Q: What is the target, and where does the binder sit on it? I have these two sequences.

Target: MFGLEKRSEEELRAILILHGVEKAVIFGSRGSKKYKKTSDIDIAVFGDFTSTEINLMRWDIEESRIIYFVDLVHFEKVTDEEFKKSILEGKEFKIY

Starting binder: EVQLVESGGGLVQAGGSLRLSCVASGITISGDILAWYRQPPGNERDWVATIYRGRTAYADSVKGRFTVSRDNAKNTLYLQMNSLEPEDTATYYCWDIWNDIWGQGTLVTVSS

Modelled complex:
Amino acid sequence: MFGLEKRSEEELRAILILHGVEKAVIFGSRGSKKYKKTSDIDIAVFGDFTSTEINLMRWDIEESRIIYFVDLVHFEKVTDEEFKKSILEGKEFKIY
Amino acid sequence: EVQLVESGGGLVQAGGSLRLSCVASGITISGDILAWYRQPPGNERDWVATIYRGRTAYADSVKGRFTVSRDNAKNTLYLQMNSLEPEDTATYYCWDIWNDIWGQGTLVTVSS
């Protein structure tokens, strides 16, 4: 349970599945030392996507009625090993 | 005043086909993220299909058999269900995810 408002969670799930996402992880600000909320949701998507496809996902999220700020990360493009580790320790966001 | 109304359910033999309709009134659904869900007897509501603009997605259990579509002029969402199996027996619901509005459901029973 992510503590998210249900409609927004389902809208996020719908957007991701419409773009062919099969695996996603919600990771916390635990990878950040600042406690700052730079986003309400940090989510990593896994898979072979182009930067254009990732940006289209971000656009759909921005145009949505999701009430949170969403920071979407493409796991396969992450180069920082500590950041990768924090994502892999995150909680699975079930796509279906 | 705003509502979604499903129709087209009924009893059908395995291998048969049905076309479900979901008609919206009081809102225009043409640009919305829309979905079909189903609730098998005694079970939780399961995702079936989603449509948004030119994109569609389907649950693995229905891929190749079900097709979601919409007719913007009629303000209607459709689900074409082919090669029906007894496991498809459920109450089918449409959902306008964008506006968070559900229909009341239409029962589909597939007999062997």
């Amino acid at each position: 349970m992510f503590g998210l408002e249900k409609r927004s969670e389902e809208e996020l799930r719908a957007i991701l599945i419409l773009h062919g996402v099969e695996k996603a992880v919600i990771f916390g600000s635990r990878g950040s030392k600042k406690y700052k909320k730079t986003s309400d949701i940090d989510i990593a998507v896994f898979g072979d996507f182009t930067s254009t496809e990732i940006n289209l996902m971000r656009w759909d999220i921005e145009e949505s009625r999701i009430i949170y700020f969403v920071d979407l990360v493409h796991f396969e493009k992450v180069t920082d090993e500590e950041f990768k580790k924090s994502i892999l320790e995150g909680k699975e966001f079930k796509i279906y | 005043e705003v509502q979604l109304v499903e129709s087209g359910g009924g009893l059908v033999q395995a291998g048969g086909s049905l076309r479900l309709s979901c008609v919206a009134s009081g809102i225009t659904i043409s640009g919305d993220i829309l979905a079909w869900y189903r609730q098998p007897p005694g079970n939780e509501r399961d995702w079936v299909a989603t449509i948004y603009r030119g994109r569609t997605a389907y649950a693995d259990s229905v891929k190749g058999r079900f097709t979601v579509s919409r007719d913007n002029a009629k303000n209607t969402l459709y689900l074409q269900m082919n090669s029906l199996e007894p496991e498809d027996t459920a109450t089918y619901y449409c959902w306008d995810i964008w506006n968070d509005i559900w229909g009341q459901g239409t029962l589909v029973t597939v007999s062997s």

A: The target is a nucleotidyltransferase domain-containing protein from Fusobacteriaceae. Its site is mostly helical, with hydrophobic I15, I17 and L18 alongside R7, E10, E11 and H19, and with R65 and Y96 in loops. The binder, a nanobody, meets it with all three CDR loops and some framework. All structures and binding outcomes here are computed, not measured. Numbering is sequential along each chain and follows no antibody scheme. Each mutant is built on the best design so far, called the reference.

Q: Does D to N at position 100 make the binder hold more tightly or more loosely than the reference?

A: More loosely, by prediction. This CDR3 residue rests against target R7 in both forms. The amide keeps the shape but drops the negative charge, which probably complements the arginine.

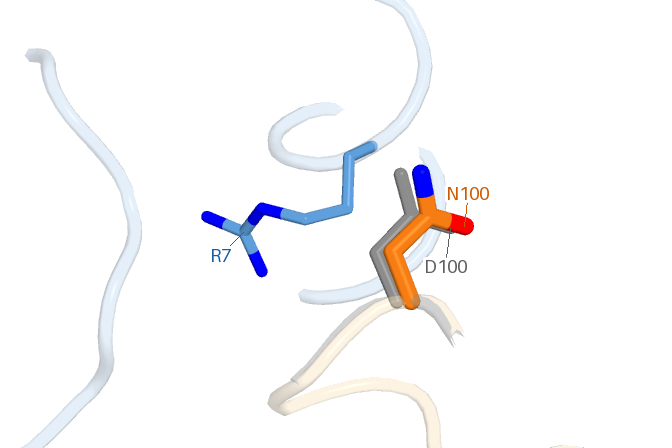
D to N at position 100 beside target R7, with the old side chain gray, the new one orange and target residues blue. Throughout, dashed lines are the polar contacts of just the one model drawn; the description keeps to bonds found in a majority of the models.

Q: Does R to K at position 53 improve recognition of the target?

A: Yes, predicted recognition improves. The CDR2 arginine has no steady partner, whereas lysine forms salt bridges with target D60 and E63. Both are positive, so the gain likely comes from how the shorter side chain places its charge. This mutant becomes the reference.

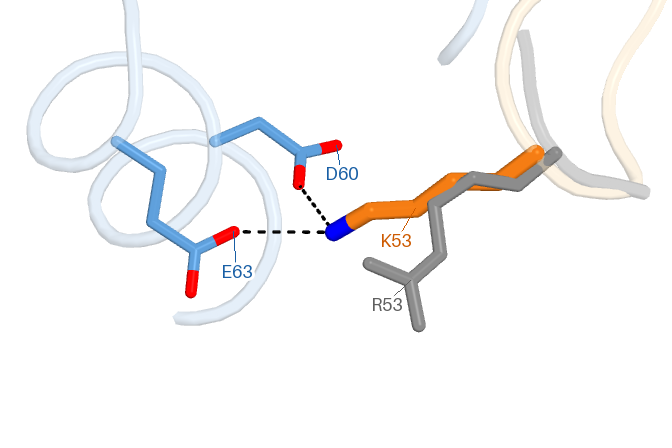
R to K at position 53, with target D60 and E63.

Q: What is the verdict on Y to L at position 52: tighter, looser or the same?

A: Much looser in the model. This CDR2 tyrosine lies against target L18 and D60, while leucine reaches only L18. Binder K53 also loses its bridge to D60, and new salt bridges elsewhere do not compensate. The ring may help position its neighbors.

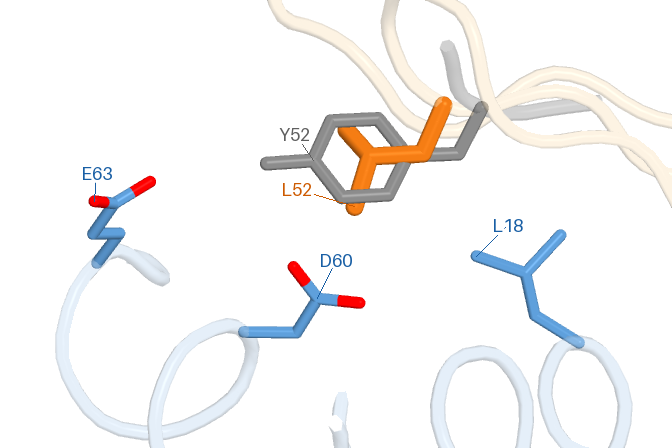
Y to L at position 52, with target L18, D60 and E63.

Q: Should I prioritize R to W at position 55?

A: No, predicted binding falls sharply. Arginine here in CDR2 lies along target L18 and H19. The tryptophan mutant has no reliable pose, so it is only an inference that a rigid ring fits poorly in place of a flexible chain.

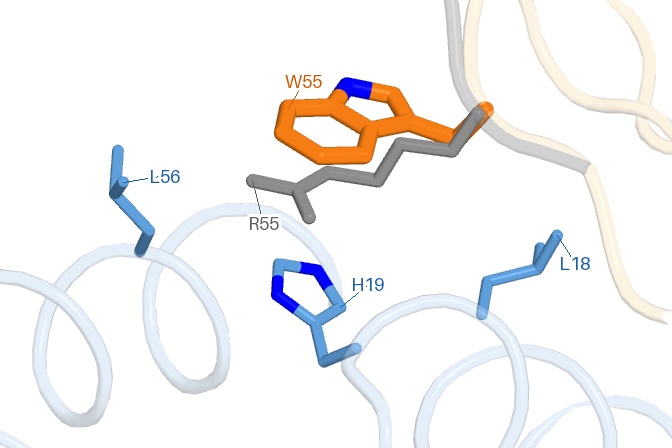
R to W at position 55, laid onto the reference pose, with target L18, H19 and L56.

Q: Does A to F at position 57 tighten or loosen binding?

A: It is predicted to loosen it greatly. The CDR2 alanine tucks against target I17 and L18, and the mutant cannot be placed with confidence. The patch is hydrophobic but probably leaves no room here for a ring.

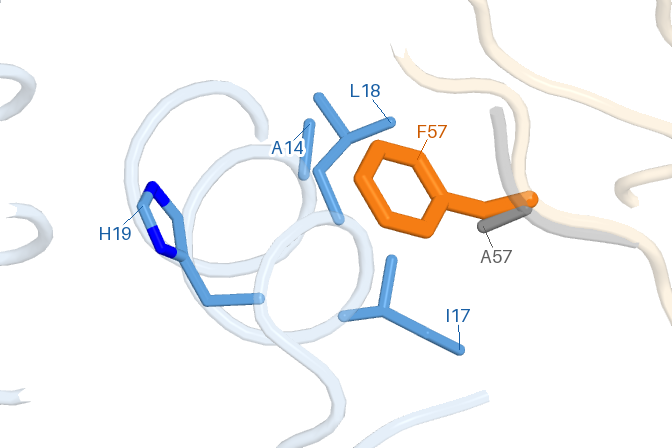
A to F at position 57, laid onto the reference pose, with target A14, I17, L18 and H19.

Q: Is recognition better with W to E at position 98?

A: No, computed recognition worsens. The CDR3 tryptophan hydrogen-bonds to target E11 and leans on R65. Glutamate still touches both, and its backbone bonds to target R7 as binder I97 loses that link. However, it puts a negative charge near E11, and repulsion plausibly explains the loss.

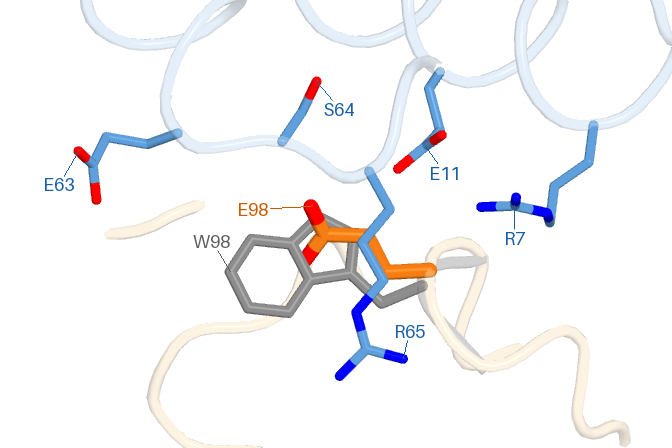
W to E at position 98, with target R7, E11 and R65.

Q: Tighter, looser or the same for W to E at position 95?

A: Far looser, as modelled. This CDR3 tryptophan presses against target E10, and the mutant yields no trustworthy pose. Removing a broad ring and placing an acid near another acid could both hurt.

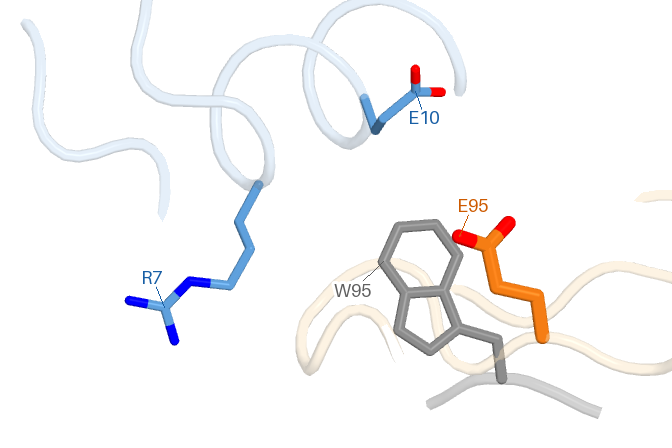
W to E at position 95, with target R7 and E10.

Q: Does R to Y at position 55 deserve priority?

A: No, expected binding drops steeply. There is no dependable pose to show what replaces the arginine's contacts with target L18 and H19. With tyrosine faring like tryptophan, the position seems to favor arginine's flexibility or charge.

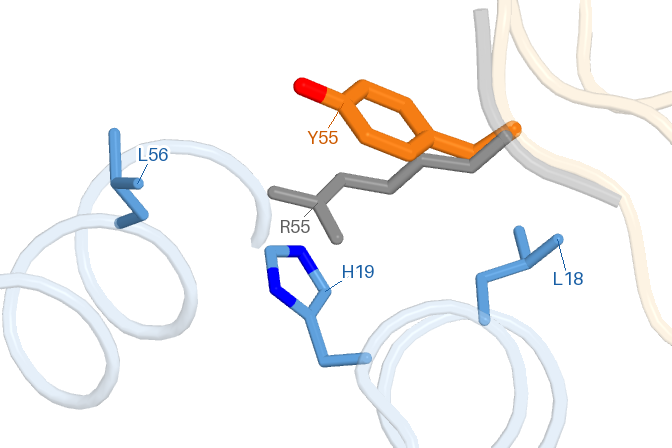
R to Y at position 55, laid onto the reference pose, with target L18, H19 and L56.

Q: With I to S at position 33, is binding tighter or looser than the reference's?

A: Much looser, by prediction. The CDR1 isoleucine sits against target E11 and I15. Serine instead hydrogen-bonds to target R65, and the binder shifts: its Y52 moves from target D60 to E11 and I15, and its K53 loses the D60 bridge. Isoleucine's nonpolar bulk may keep the binder in register.

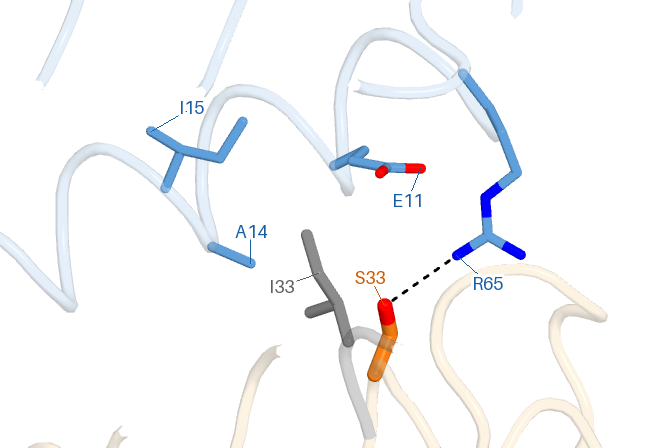
I to S at position 33, with target E11, A14, I15 and R65.

Q: Does I to F at position 33 improve recognition?

A: No, modelled recognition is far worse. Isoleucine's fit against target E11 and I15 gives way to an uncertain pose. Hydrophobicity alone seems insufficient, and the ring may be too large.

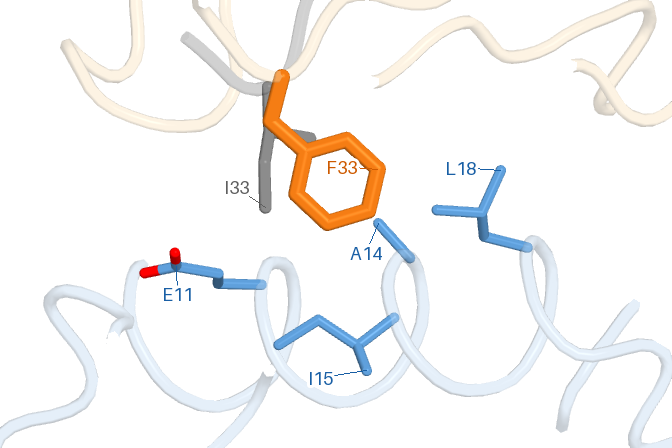
I to F at position 33, with target E11, A14, I15 and L18.

Q: What is the verdict on I to V at position 33?

A: Far looser in the prediction. Valine, just one carbon smaller, loses target I15 and only grazes E11 and A14. Together, the substitutions here suggest a need for isoleucine's particular length and shape.

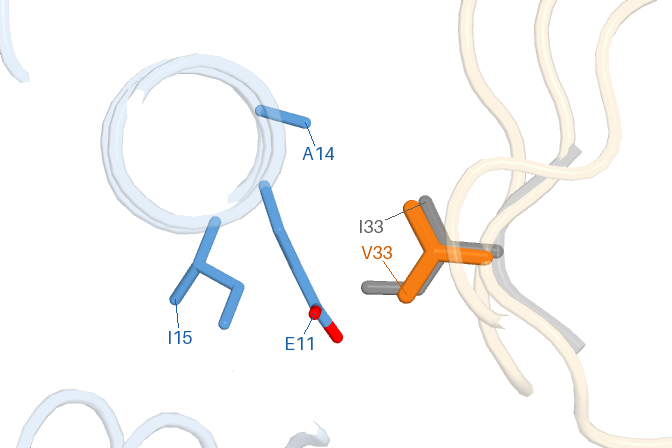
I to V at position 33, with target E11, A14 and I15.

Q: Should A to T at position 57 be high on my list to make?

A: No, predicted binding falls a long way. Alanine fits against target I17 and L18, but threonine gives no convincing pose. As with phenylalanine, crowding is a reasonable guess, and the hydroxyl may also suit this patch poorly.

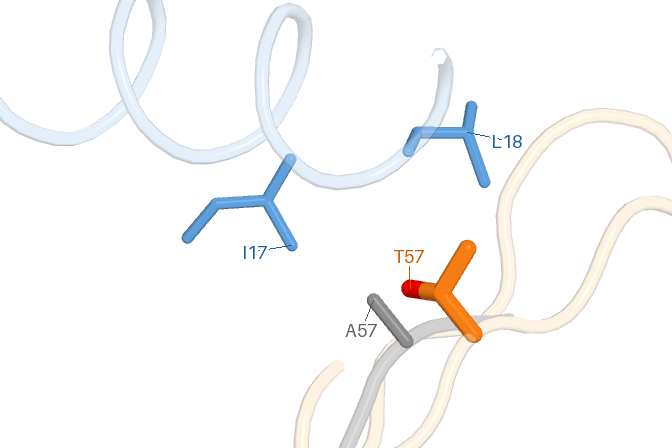
A to T at position 57, with target I17 and L18.

Q: Does the mutant with T to F at position 50 bind more tightly or more loosely?

A: More tightly, according to the model. This CDR2 threonine touches only target L18, while phenylalanine spans A14, I17 and L18. Covering more nonpolar helix surface apparently outweighs a lost hydrogen bond between binder Y37 and target Y96. The new reference carries K53 and F50.

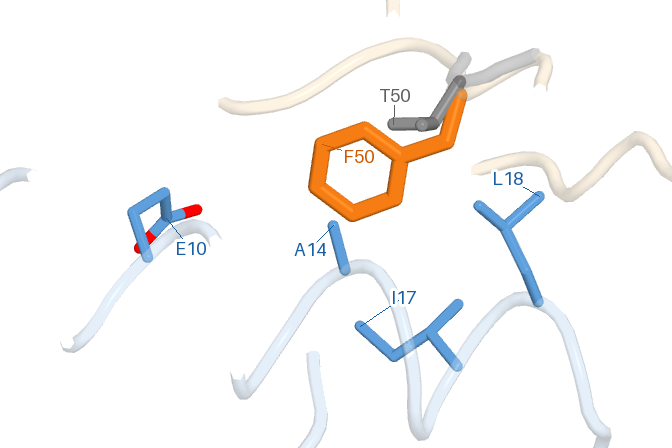
T to F at position 50, with target E10, A14, I17 and L18.

Q: Does W to G at position 98 improve recognition?

A: Yes, predicted recognition improves. Tryptophan hydrogen-bonds to target E11 and, through its backbone, to R65, whereas glycine only brushes those two and R7. Binder Y37 gains packing against target E10, while binder I33 loses E11. These contacts do not clearly explain the gain, though glycine may let CDR3 settle more easily. The mutation joins the reference.

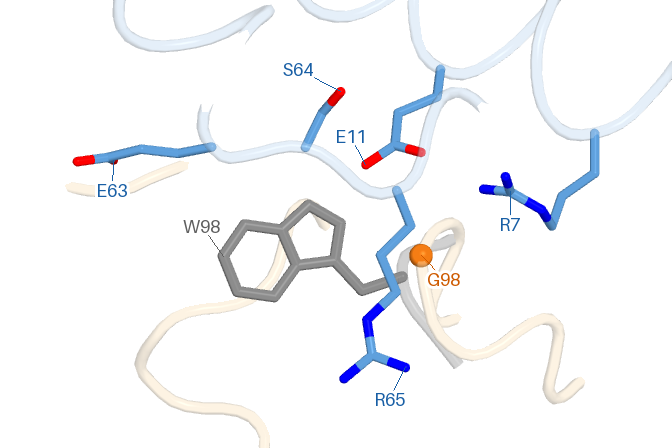
W to G at position 98, with target R7, E11 and R65.

Q: Tighter, looser or the same with F to L at position 50?

A: Looser, as computed. Leucine touches the same target residues, A14, I17 and L18. Although some contacts appear elsewhere, binder Y37 loses its hold on target E10, and binder W95 leaves target R7. The larger ring may seat the whole face better.

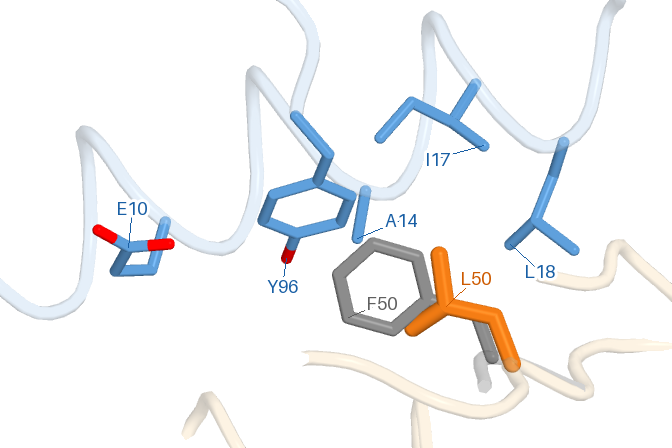
F to L at position 50, with target E10, A14, I17, L18 and Y96.

Q: Should I prioritize G to D at position 98?

A: No, expected binding falls sharply. Where glycine hardly meets the target, aspartate makes a salt bridge with R65 and a backbone hydrogen bond to R7. But the pose shifts, bringing binder D32 near the like-charged target E11 and separating binder I33, Y37 and Y52 from target I15, E10 and D60, respectively. The new bonds seem to cost more than they return.

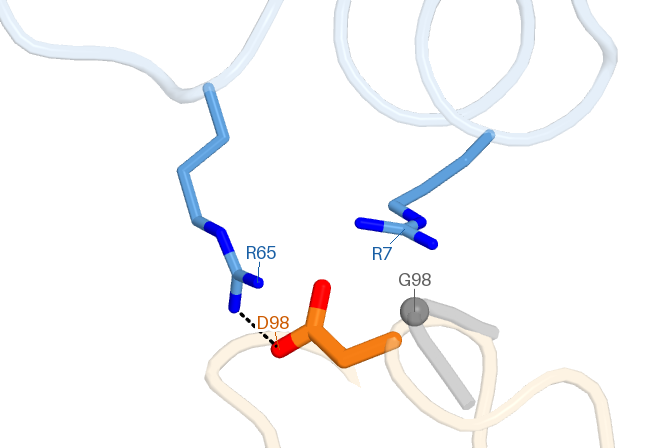
G to D at position 98, with the reference binder laid onto the mutant's pose beside target R7 and R65.

Q: Does F to Q at position 50 give tighter or looser binding?

A: Much looser, by prediction. Glutamine hydrogen-bonds to the backbone of target A14 and touches A14 and L18, but gives up I17. As with leucine, binder Y37 loses target E10 and binder W95 loses target R7. A polar amide is probably a poor cover for this hydrophobic patch.

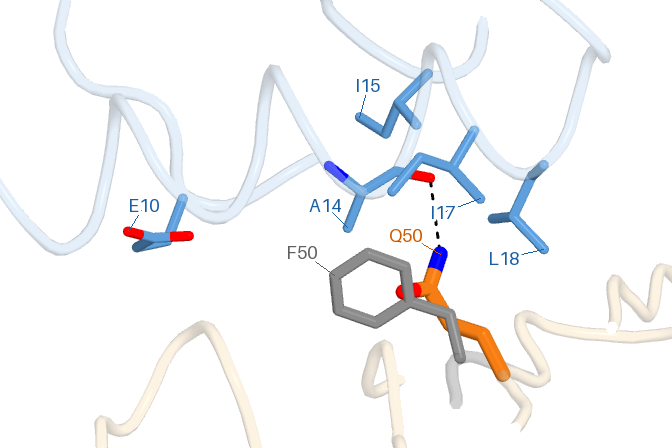
F to Q at position 50, with target E10, A14, I15, I17 and L18.

Q: Which design comes out best overall?

A: The one combining R to K at position 53, T to F at position 50 and W to G at position 98. It is predicted to bind far better than the start, with a confidently modelled interface.

Its sequence: EVQLVESGGGLVQAGGSLRLSCVASGITISGDILAWYRQPPGNERDWVAFIYKGRTAYADSVKGRFTVSRDNAKNTLYLQMNSLEPEDTATYYCWDIGNDIWGQGTLVTVSS

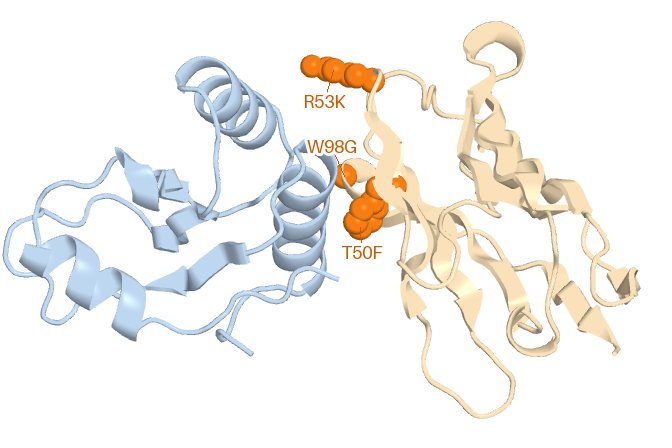
The whole final complex, with the target pale blue, the binder pale orange and side chains that differ from the start as orange spheres.

Q: What does this target want from a binder?

A: The predictions favor a closely fitted nonpolar surface over target A14, I15, I17 and L18. On the binder, that means phenylalanine at 50, isoleucine at 33 and a small alanine at 57. Around this core, they favor lysine at 53 for target D60 and E63, tyrosine at 52 against D60, arginine at 55 along L18 and H19, and tryptophan at 95 against R7 and E10. Glycine is preferred at binder position 98 and aspartate at 100. Binder Y37, W47, I97 and N99 also make contacts, though no mutant tests them.

The predictions argue against acids at 95 or 98, tryptophan or tyrosine at 55, extra bulk at 57, a smaller or polar residue at 50, and resizing 33 in either direction. They also give little reason to pursue a new hydrogen bond or salt bridge that disturbs the existing packing.